The target is the FlgN protein of Crateriforma conspicua, possibly a single domain of it, and the starting design is a helical minibinder of 63 residues.

Target sequence: MESEIVHGDQLAVWVQRRSELIDELFEWTRQQSDAIDGGRMSELMNVLAKKQPPLRELSDLSNKVATQADVDPERRSWSDPTLRQRTIRLHKQSEERLLELIQFEKECEQRLSTSRDDVQRQMTTQHSKQTAVNRYASVSAGYQTQQYSGSSGDSLDLSSD

Starting design: MKKKKKKKVIKRLLDLVPEVKKEIQESSEGSSSSTENQLEFLQVVIAAILMVLIDDDWEELFK

Co-folded model of the target and the binder:
């Protein structure tokens, strides 16, 4: 435990980096939202893939923070009490921004489903939401490919190019 | 959620991102309803990662 106590200045670096990664994800999510509104699915795919590196780095930071969770905060040294206070403030701001980012992401999910409905399928709105939920719930079960097989004729036409 | 389970969930979700991207690229350009379903799934995966990340030990560092 004591050999794992991180200096407060290091926590400040982690909190600052977390804030930067959340801001980066906000920028990608704005581009995601714009691609959905424009119906640009290739752009949407690229934007979503671009979110993986910052999400992975957020996960790595979370793992580092977890090693410090049982440490008594009063035992941690700080070079400057002003730095400690700024770090706490930035942490709280980052928590609020992350909640806003989650809400923004959920809005994008709904808009993509609505965009599809506007074009063709009123009576399938329930199925679209159910399909997304079923895919999420079945990630560990591996049944996702069953939902892709209904378009084989269209795939053949596209592949003739 | 337990810390070990949290790590496993996030790792599995992050691994899905490139797999889904590859499936979309292999299926076709010019997109079908299958591509839109895959993109909806990818959005759900990303949202799930974010929700797991919000529940973490950051608050405990300062109290």
């Amino acid at each position: 435990m004591e050999s794992e106590i991180v200096h407060g200045d290091q926590l400040a670096v982690w909190v600052q980096r977390r804030s930067e990664l959340i801001d980066e994800l906000f920028e990608w999510t704005r581009q995601q939202s714009d691609a959905i509104d424009g119906g640009r699915m290739s752009e949407l795919m690229n934007v979503l893939a671009k979110k993986q590196p910052p999400l992975r780095e957020l996960s790595d930071l979370s793992n580092k923070v977890a090693t410090q969770a049982d440490v008594d905060p009063e035992r941690r040294s700080w070079s400057d009490p002003t730095l400690r206070q700024r770090t706490i403030r930035l942490h709280k701001q980052s928590e609020e921004r992350l909640l806003e980012l989650i809400q923004f992401e959920k809005e994008c999910e709904q808009r993509l489903s609505t965009s599809r409905d506007d074009v063709q399928r009123q009576m399938t709105t329930q199925h679209s939401k159910q399909t997304a939920v079923n895919r999420y719930a079945s990630v560990s079960a591996g049944y996702q490919t069953q939902q892709y097989s209904g378009s084989s004729g269209d795939s053949l036409d596209l592949s003739s190019d | 959620m337990k810390k070990k389970k949290k790590k496993k969930v996030i790792k599995r979700l992050l691994d899905l991102v490139p797999e889904v991207k590859k499936e979309i690229q292999e299926s076709s350009e010019g997109s079908s309803s299958s591509t839109e379903n895959q993109l909806e799934f990818l959005q759900v995966v990303i949202a799930a990662i974010l929700m797991v990340l919000i529940d973490d030990d950051w608050e405990e560092l300062f109290k």

The binder's first helix lies along target M45, Q52, L55 and R56. Its second runs from target M41 and R116 past L48 to L55 and I102. On its third, W58, L61 and F62 meet a largely nonpolar patch that includes target L11, W14, V15, V65 and W78.

All structures and binding changes here are computed, not measured. Each variant makes its swaps in the template, the best design up to that point, and is compared with it.

The swaps L14E and W58L are predicted to diminish binding greatly. Binder L14 lies against target L55 and R56, whereas the glutamate hydrogen-bonds to target S59. W58 fills a site lined by target W14, V15, R18, L61 and V65, but the smaller leucine ends up beside H91 and K92 as the binder repositions. Either loss of nonpolar contact could be responsible.

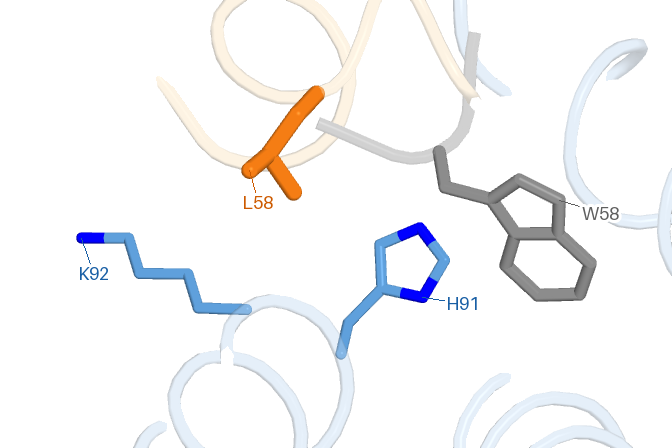
W58L near target H91 and K92, with the old binder laid onto the new pose, the old side chain gray, the new one orange and target residues blue. Dashes in these pictures mark polar contacts in a single prediction; the discussion ignores those that don't recur across predictions.

Introduced together, L14A and Q25W give a predicted affinity that is severely compromised. Alanine only grazes target Q52 and R56 and no longer reaches L55. The tryptophan extends position 25 from target M45 to M41 and S42, yet the binder sits differently, and any benefit from the larger ring is apparently outweighed.

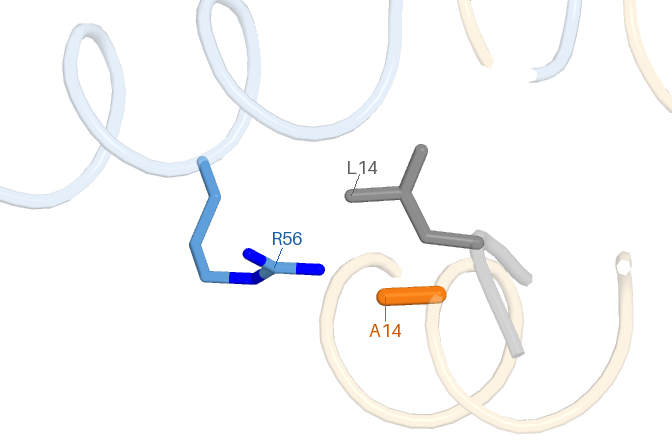
L14A near target R56, with the old binder overlaid on the new pose.

In the model, Q43I with E59S appears to boost binding. Binder Q43 hydrogen-bonds to target Q32; isoleucine gives up that bond but still touches Q32, L48 and E109, and adds E105 and C108. A nonpolar side chain plausibly suits the leucine, the cysteine and the carbon stems of the glutamates. Serine at 59 loses the glutamate's hydrogen bond to target H91. The credit cannot be divided, and both swaps enter the template.

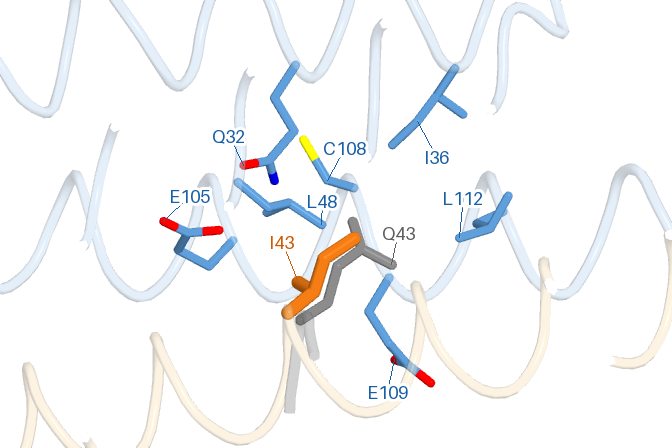
Q43I among target Q32, L48, E105, C108 and E109.

The A47K and L53F variant is predicted to reduce affinity. Binder A47 hardly reaches target E105, while the lysine rests against E109. Position 53 moves from target L58 and S59 into a broader site including L25, L55, L58, L98, L101 and I102. The binder shifts, and its L14 loses contact with target R56, so fitting the ring may come at a cost elsewhere.

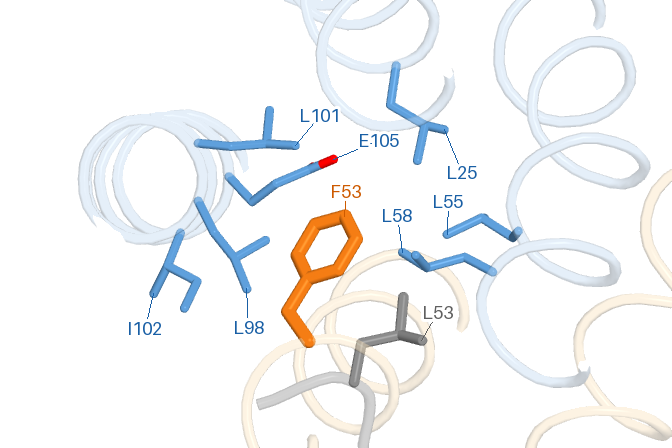
L53F among target L25, L55, L58, L98, L101 and I102, with the old binder overlaid on the new pose.

Q25N with L50D is expected to weaken binding sharply. Position 25 has little contact with the target before or after. Binder L50, however, nestles among target L55, L101 and I102, and the aspartate merely brushes I102 in an altered pose. The likely cause is a charge that would have to shed its water to enter a hydrophobic site.

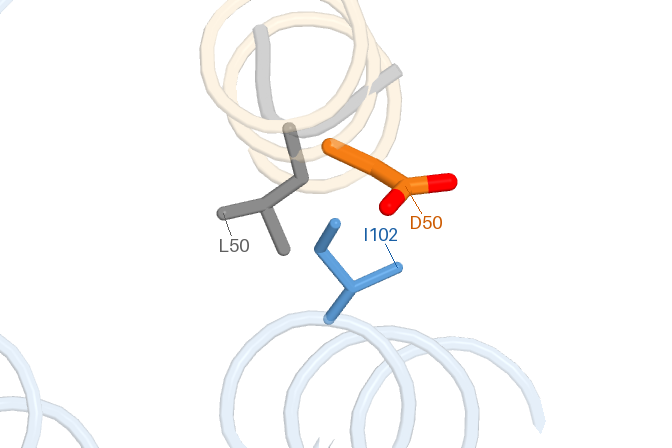
L50D near target I102, with the old binder overlaid on the new pose.

With L39F and I46L, predicted binding is greatly diminished. Phenylalanine touches the same target residues as L39: M41, L44, M45 and L48. Leucine at 46 keeps target K51 but loses L55, and binder I43 comes away from target L48. Both swaps preserve hydrophobicity, which suggests that shape matters along this helix, although the contacts do not fully explain so large a drop.

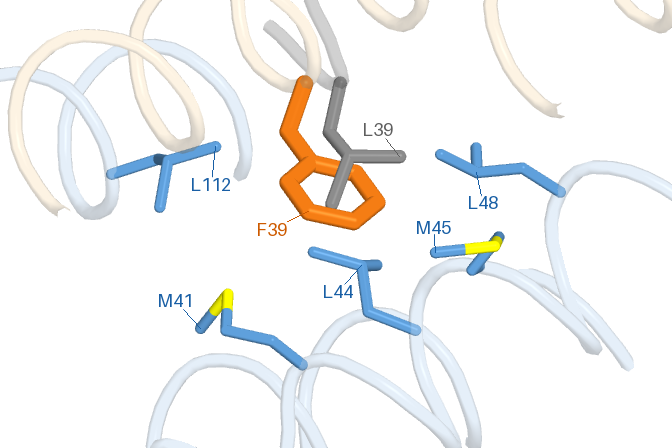
L39F beside target M41, L44, M45 and L48.

Introduced into the binder, K21V and E40I improve the computed affinity. Valine keeps the lysine's contact with target M45 and adds A49, both nonpolar partners. In the template, binder E40 sits close to the like-charged target E109. Isoleucine removes that charge and lies against target E109, L112, S113 and R116. Relieved repulsion and better nonpolar contact may both contribute, and the pair joins the template.

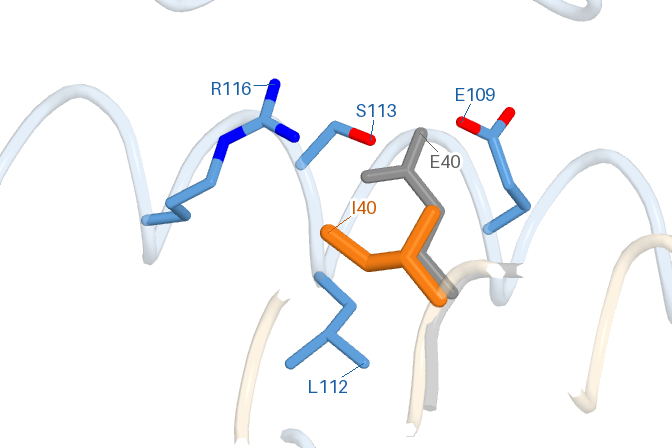
E40I against target E109, L112, S113 and R116.

L42M with S59E appears to compromise binding in the model. Methionine touches target L48 just as leucine does. Binder S59 only skims target H91, and the restored glutamate now lies near target E95, where repulsion is plausible. Binder V21 also loses target M45 and A49, so the charge may not be the whole explanation.

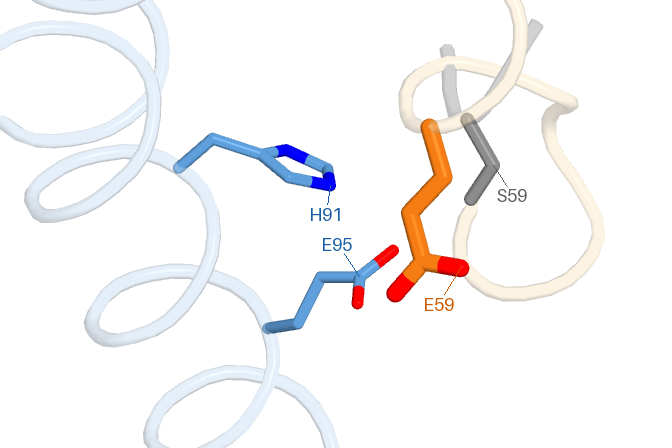
S59E near target H91 and E95.

The P18A and S33Q variant is predicted to be about affinity-neutral, and the template stays. Alanine loosens the proline's contact with target Q52, while glutamine reaches target R116 from a position that had no lasting partner. Either these contacts matter little or the changes offset each other.

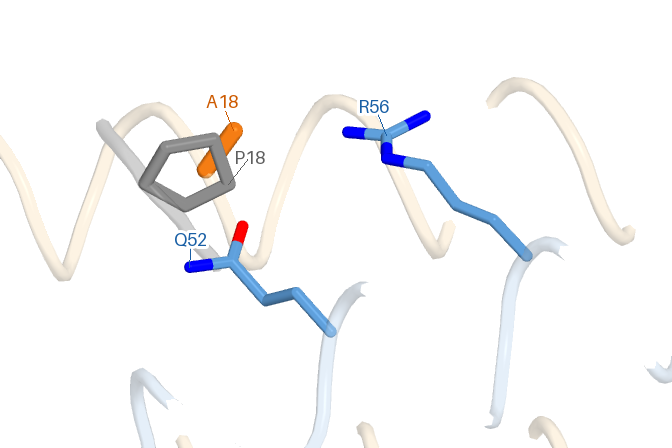
P18A near target Q52 and R56.

V17F with V44A is expected to weaken binding. The ring extends position 17 from target Q52 to L48 and A49, while position 44 is only marginally in touch with target E109 as either residue. Binder V21 loses target M45 and binder I46 loses target L48, so the ring may be displacing its neighbors.

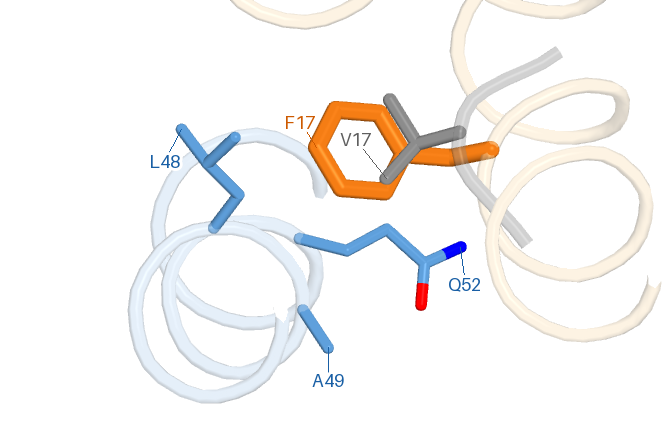
V17F against target L48, A49 and Q52.

Under L14H and L61F, modelled binding is diminished. Histidine keeps target L55 and R56 and hydrogen-bonds to S59, but the backbone bond from position 14 to target Q52 disappears. Phenylalanine at 61 retains target V65 and Q68 and trades L11 for A69. Both rings may fit less well than the leucines they replace.

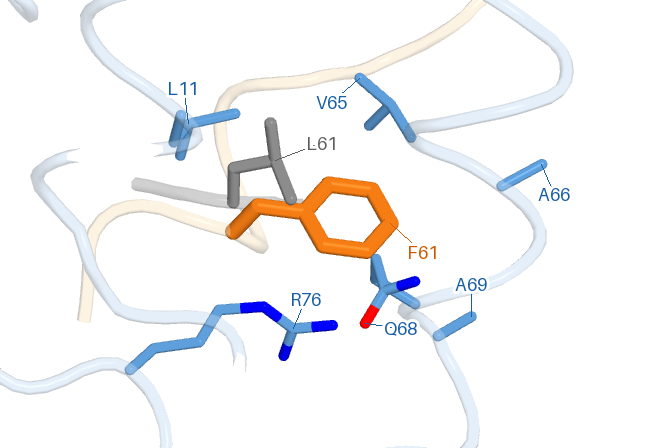
L61F among target L11, V65, Q68 and A69.

I10L and L61V give a predicted affinity that is essentially conserved, leaving the template unchanged. Leucine at 10 settles against target S59, which the isoleucine scarcely reaches. Valine at 61 preserves the contacts with target L11, V65 and Q68, suggesting that a smaller aliphatic side chain is enough here.

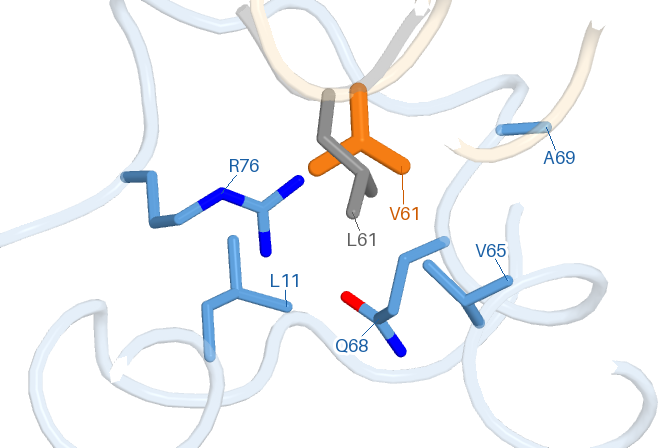
L61V against target L11, V65 and Q68.

In the model, L39S with S59M appears to compromise binding severely. Binder L39 spans target M41, L44 and M45, whereas serine retains only L44. Methionine at 59 gains firmer contact with target H91 and adds K92. The likelier culprit is the small polar serine, which leaves a hydrophobic patch poorly covered.

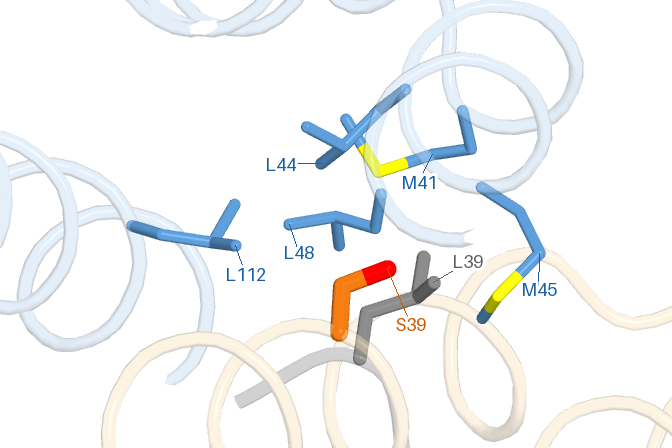
L39S near target M41, L44 and M45.

The V44A and I54E variant is predicted to lower affinity. Position 44 loses its faint contact with target E109. Binder I54, in the loop after the second helix, covers target L98, L99 and I102; glutamate keeps only I102 and forms a salt bridge with K106. That bridge may not repay the lost nonpolar contact, though V44A, present in both this and an earlier weaker variant, could share the blame.

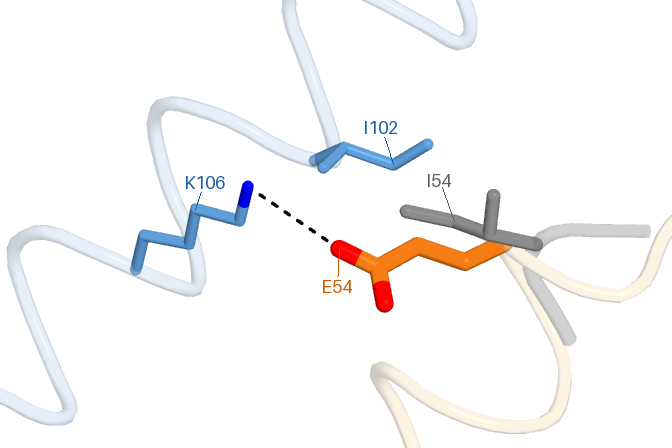
I54E near target I102 and K106, with the old binder overlaid on the new pose.

V21I with L42F is expected to weaken binding. Isoleucine meets target M45 and A49 as valine does, and phenylalanine adds target M45 to the leucine's contact with L48. Binder Q25 loses target M45, and the backbone bond from binder L14 to target Q52 goes. The added bulk may crowd the space around that methionine.

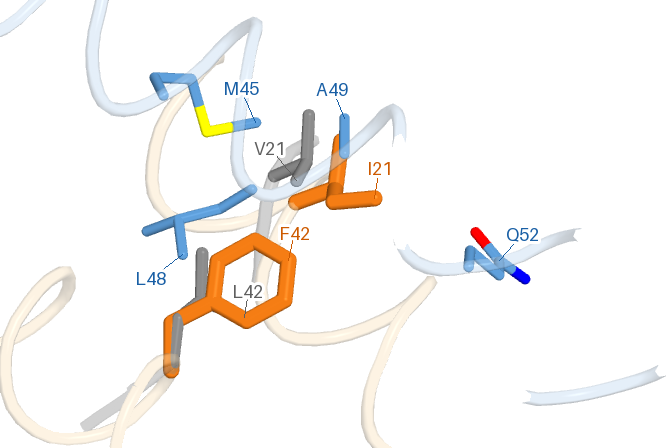
V21I and L42F around target M45, L48 and A49.

Predicted binding is largely unaffected by K3Q and I49S, and the template is kept. Glutamine still touches target A66 but lacks the lysine's hydrogen bond to its backbone. Serine gives up the isoleucine's contact with target L55. Neither interaction seems essential, perhaps because binder L14, I46 and L50 also cover that leucine in the template.

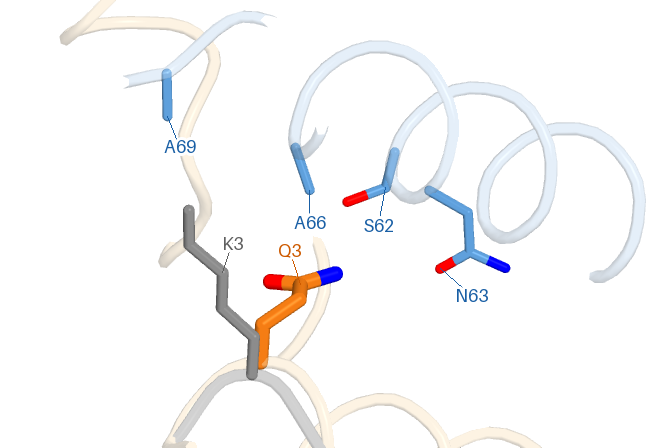
K3Q near target A66.

Introduced together, I10Q and I43K give a computed affinity that is badly compromised. Position 10 exchanges a glancing contact with target S59 for one with Y143. Binder I43 sits against target L48, C108 and E109, but the lysine ends up near the like-charged target R116 as the binder moves. A charge is probably a poor match for the site that isoleucine fills.

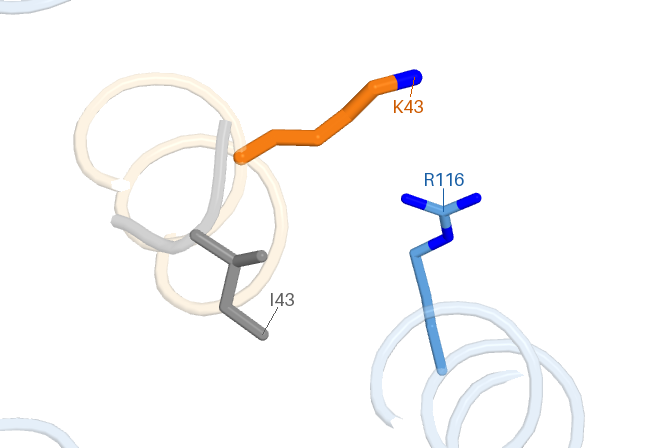
I43K near target R116, with the old binder overlaid on the new pose.

K7R with L14F appears to compromise binding in the model. Arginine makes less contact with target N63 than lysine does. Phenylalanine keeps target L55 and R56 and adds S59, but the backbone bond to Q52 is lost, and binder I46 leaves target L48. The ring may be too bulky to let the helices sit as before.

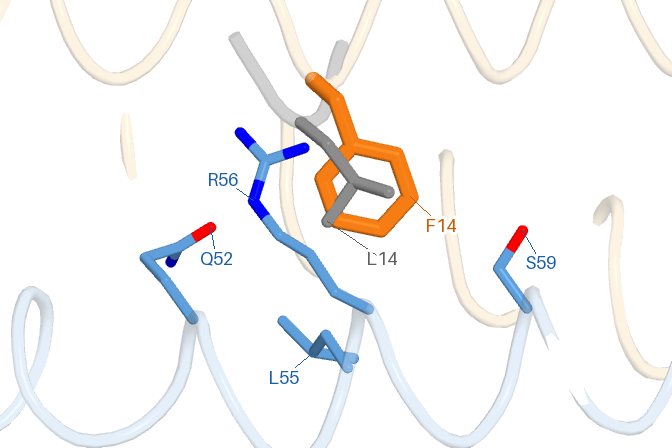
L14F beside target Q52, L55, R56 and S59.

The best design overall carries K21V, E40I, Q43I and E59S. It is predicted to bind far better than the starting design, with a confidently modelled interface.

Final design: MKKKKKKKVIKRLLDLVPEVVKEIQESSEGSSSSTENQLIFLIVVIAAILMVLIDDDWSELFK

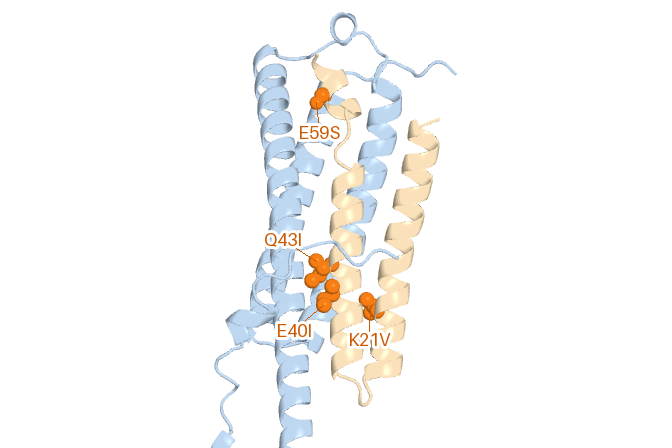
The whole final complex, with the target pale blue, the binder pale orange and side chains that differ from the start shown as orange spheres.

Against this target, the predictions favor closely fitted aliphatic side chains along the second helix, though swaps always came in pairs and each preference is an inference. Binder L39 covers target M41, L44 and M45; I40 and I43 face the stretch from target C108 to R116; and I46, L50 and the loop's I54 continue across target L55, L98 and I102. The first helix does best with leucine at 14, against target L55 and R56, and with a compact valine at 21. On the third, the predictions favor keeping W58 in its site by target W14, with leucine or valine at 61 and a small neutral residue at 59. Binder positions 3, 10, 18, 33 and 49 look more forgiving.

The predictions disfavor charges at binder positions 14, 43, 50 and 54, acidic side chains near target E95 or E109, and shrinking L14, L39 or W58. They also discourage extra bulk where an aliphatic residue already fits: every variant that introduces an aromatic ring is predicted to bind less well, even when the ring reaches more of the target.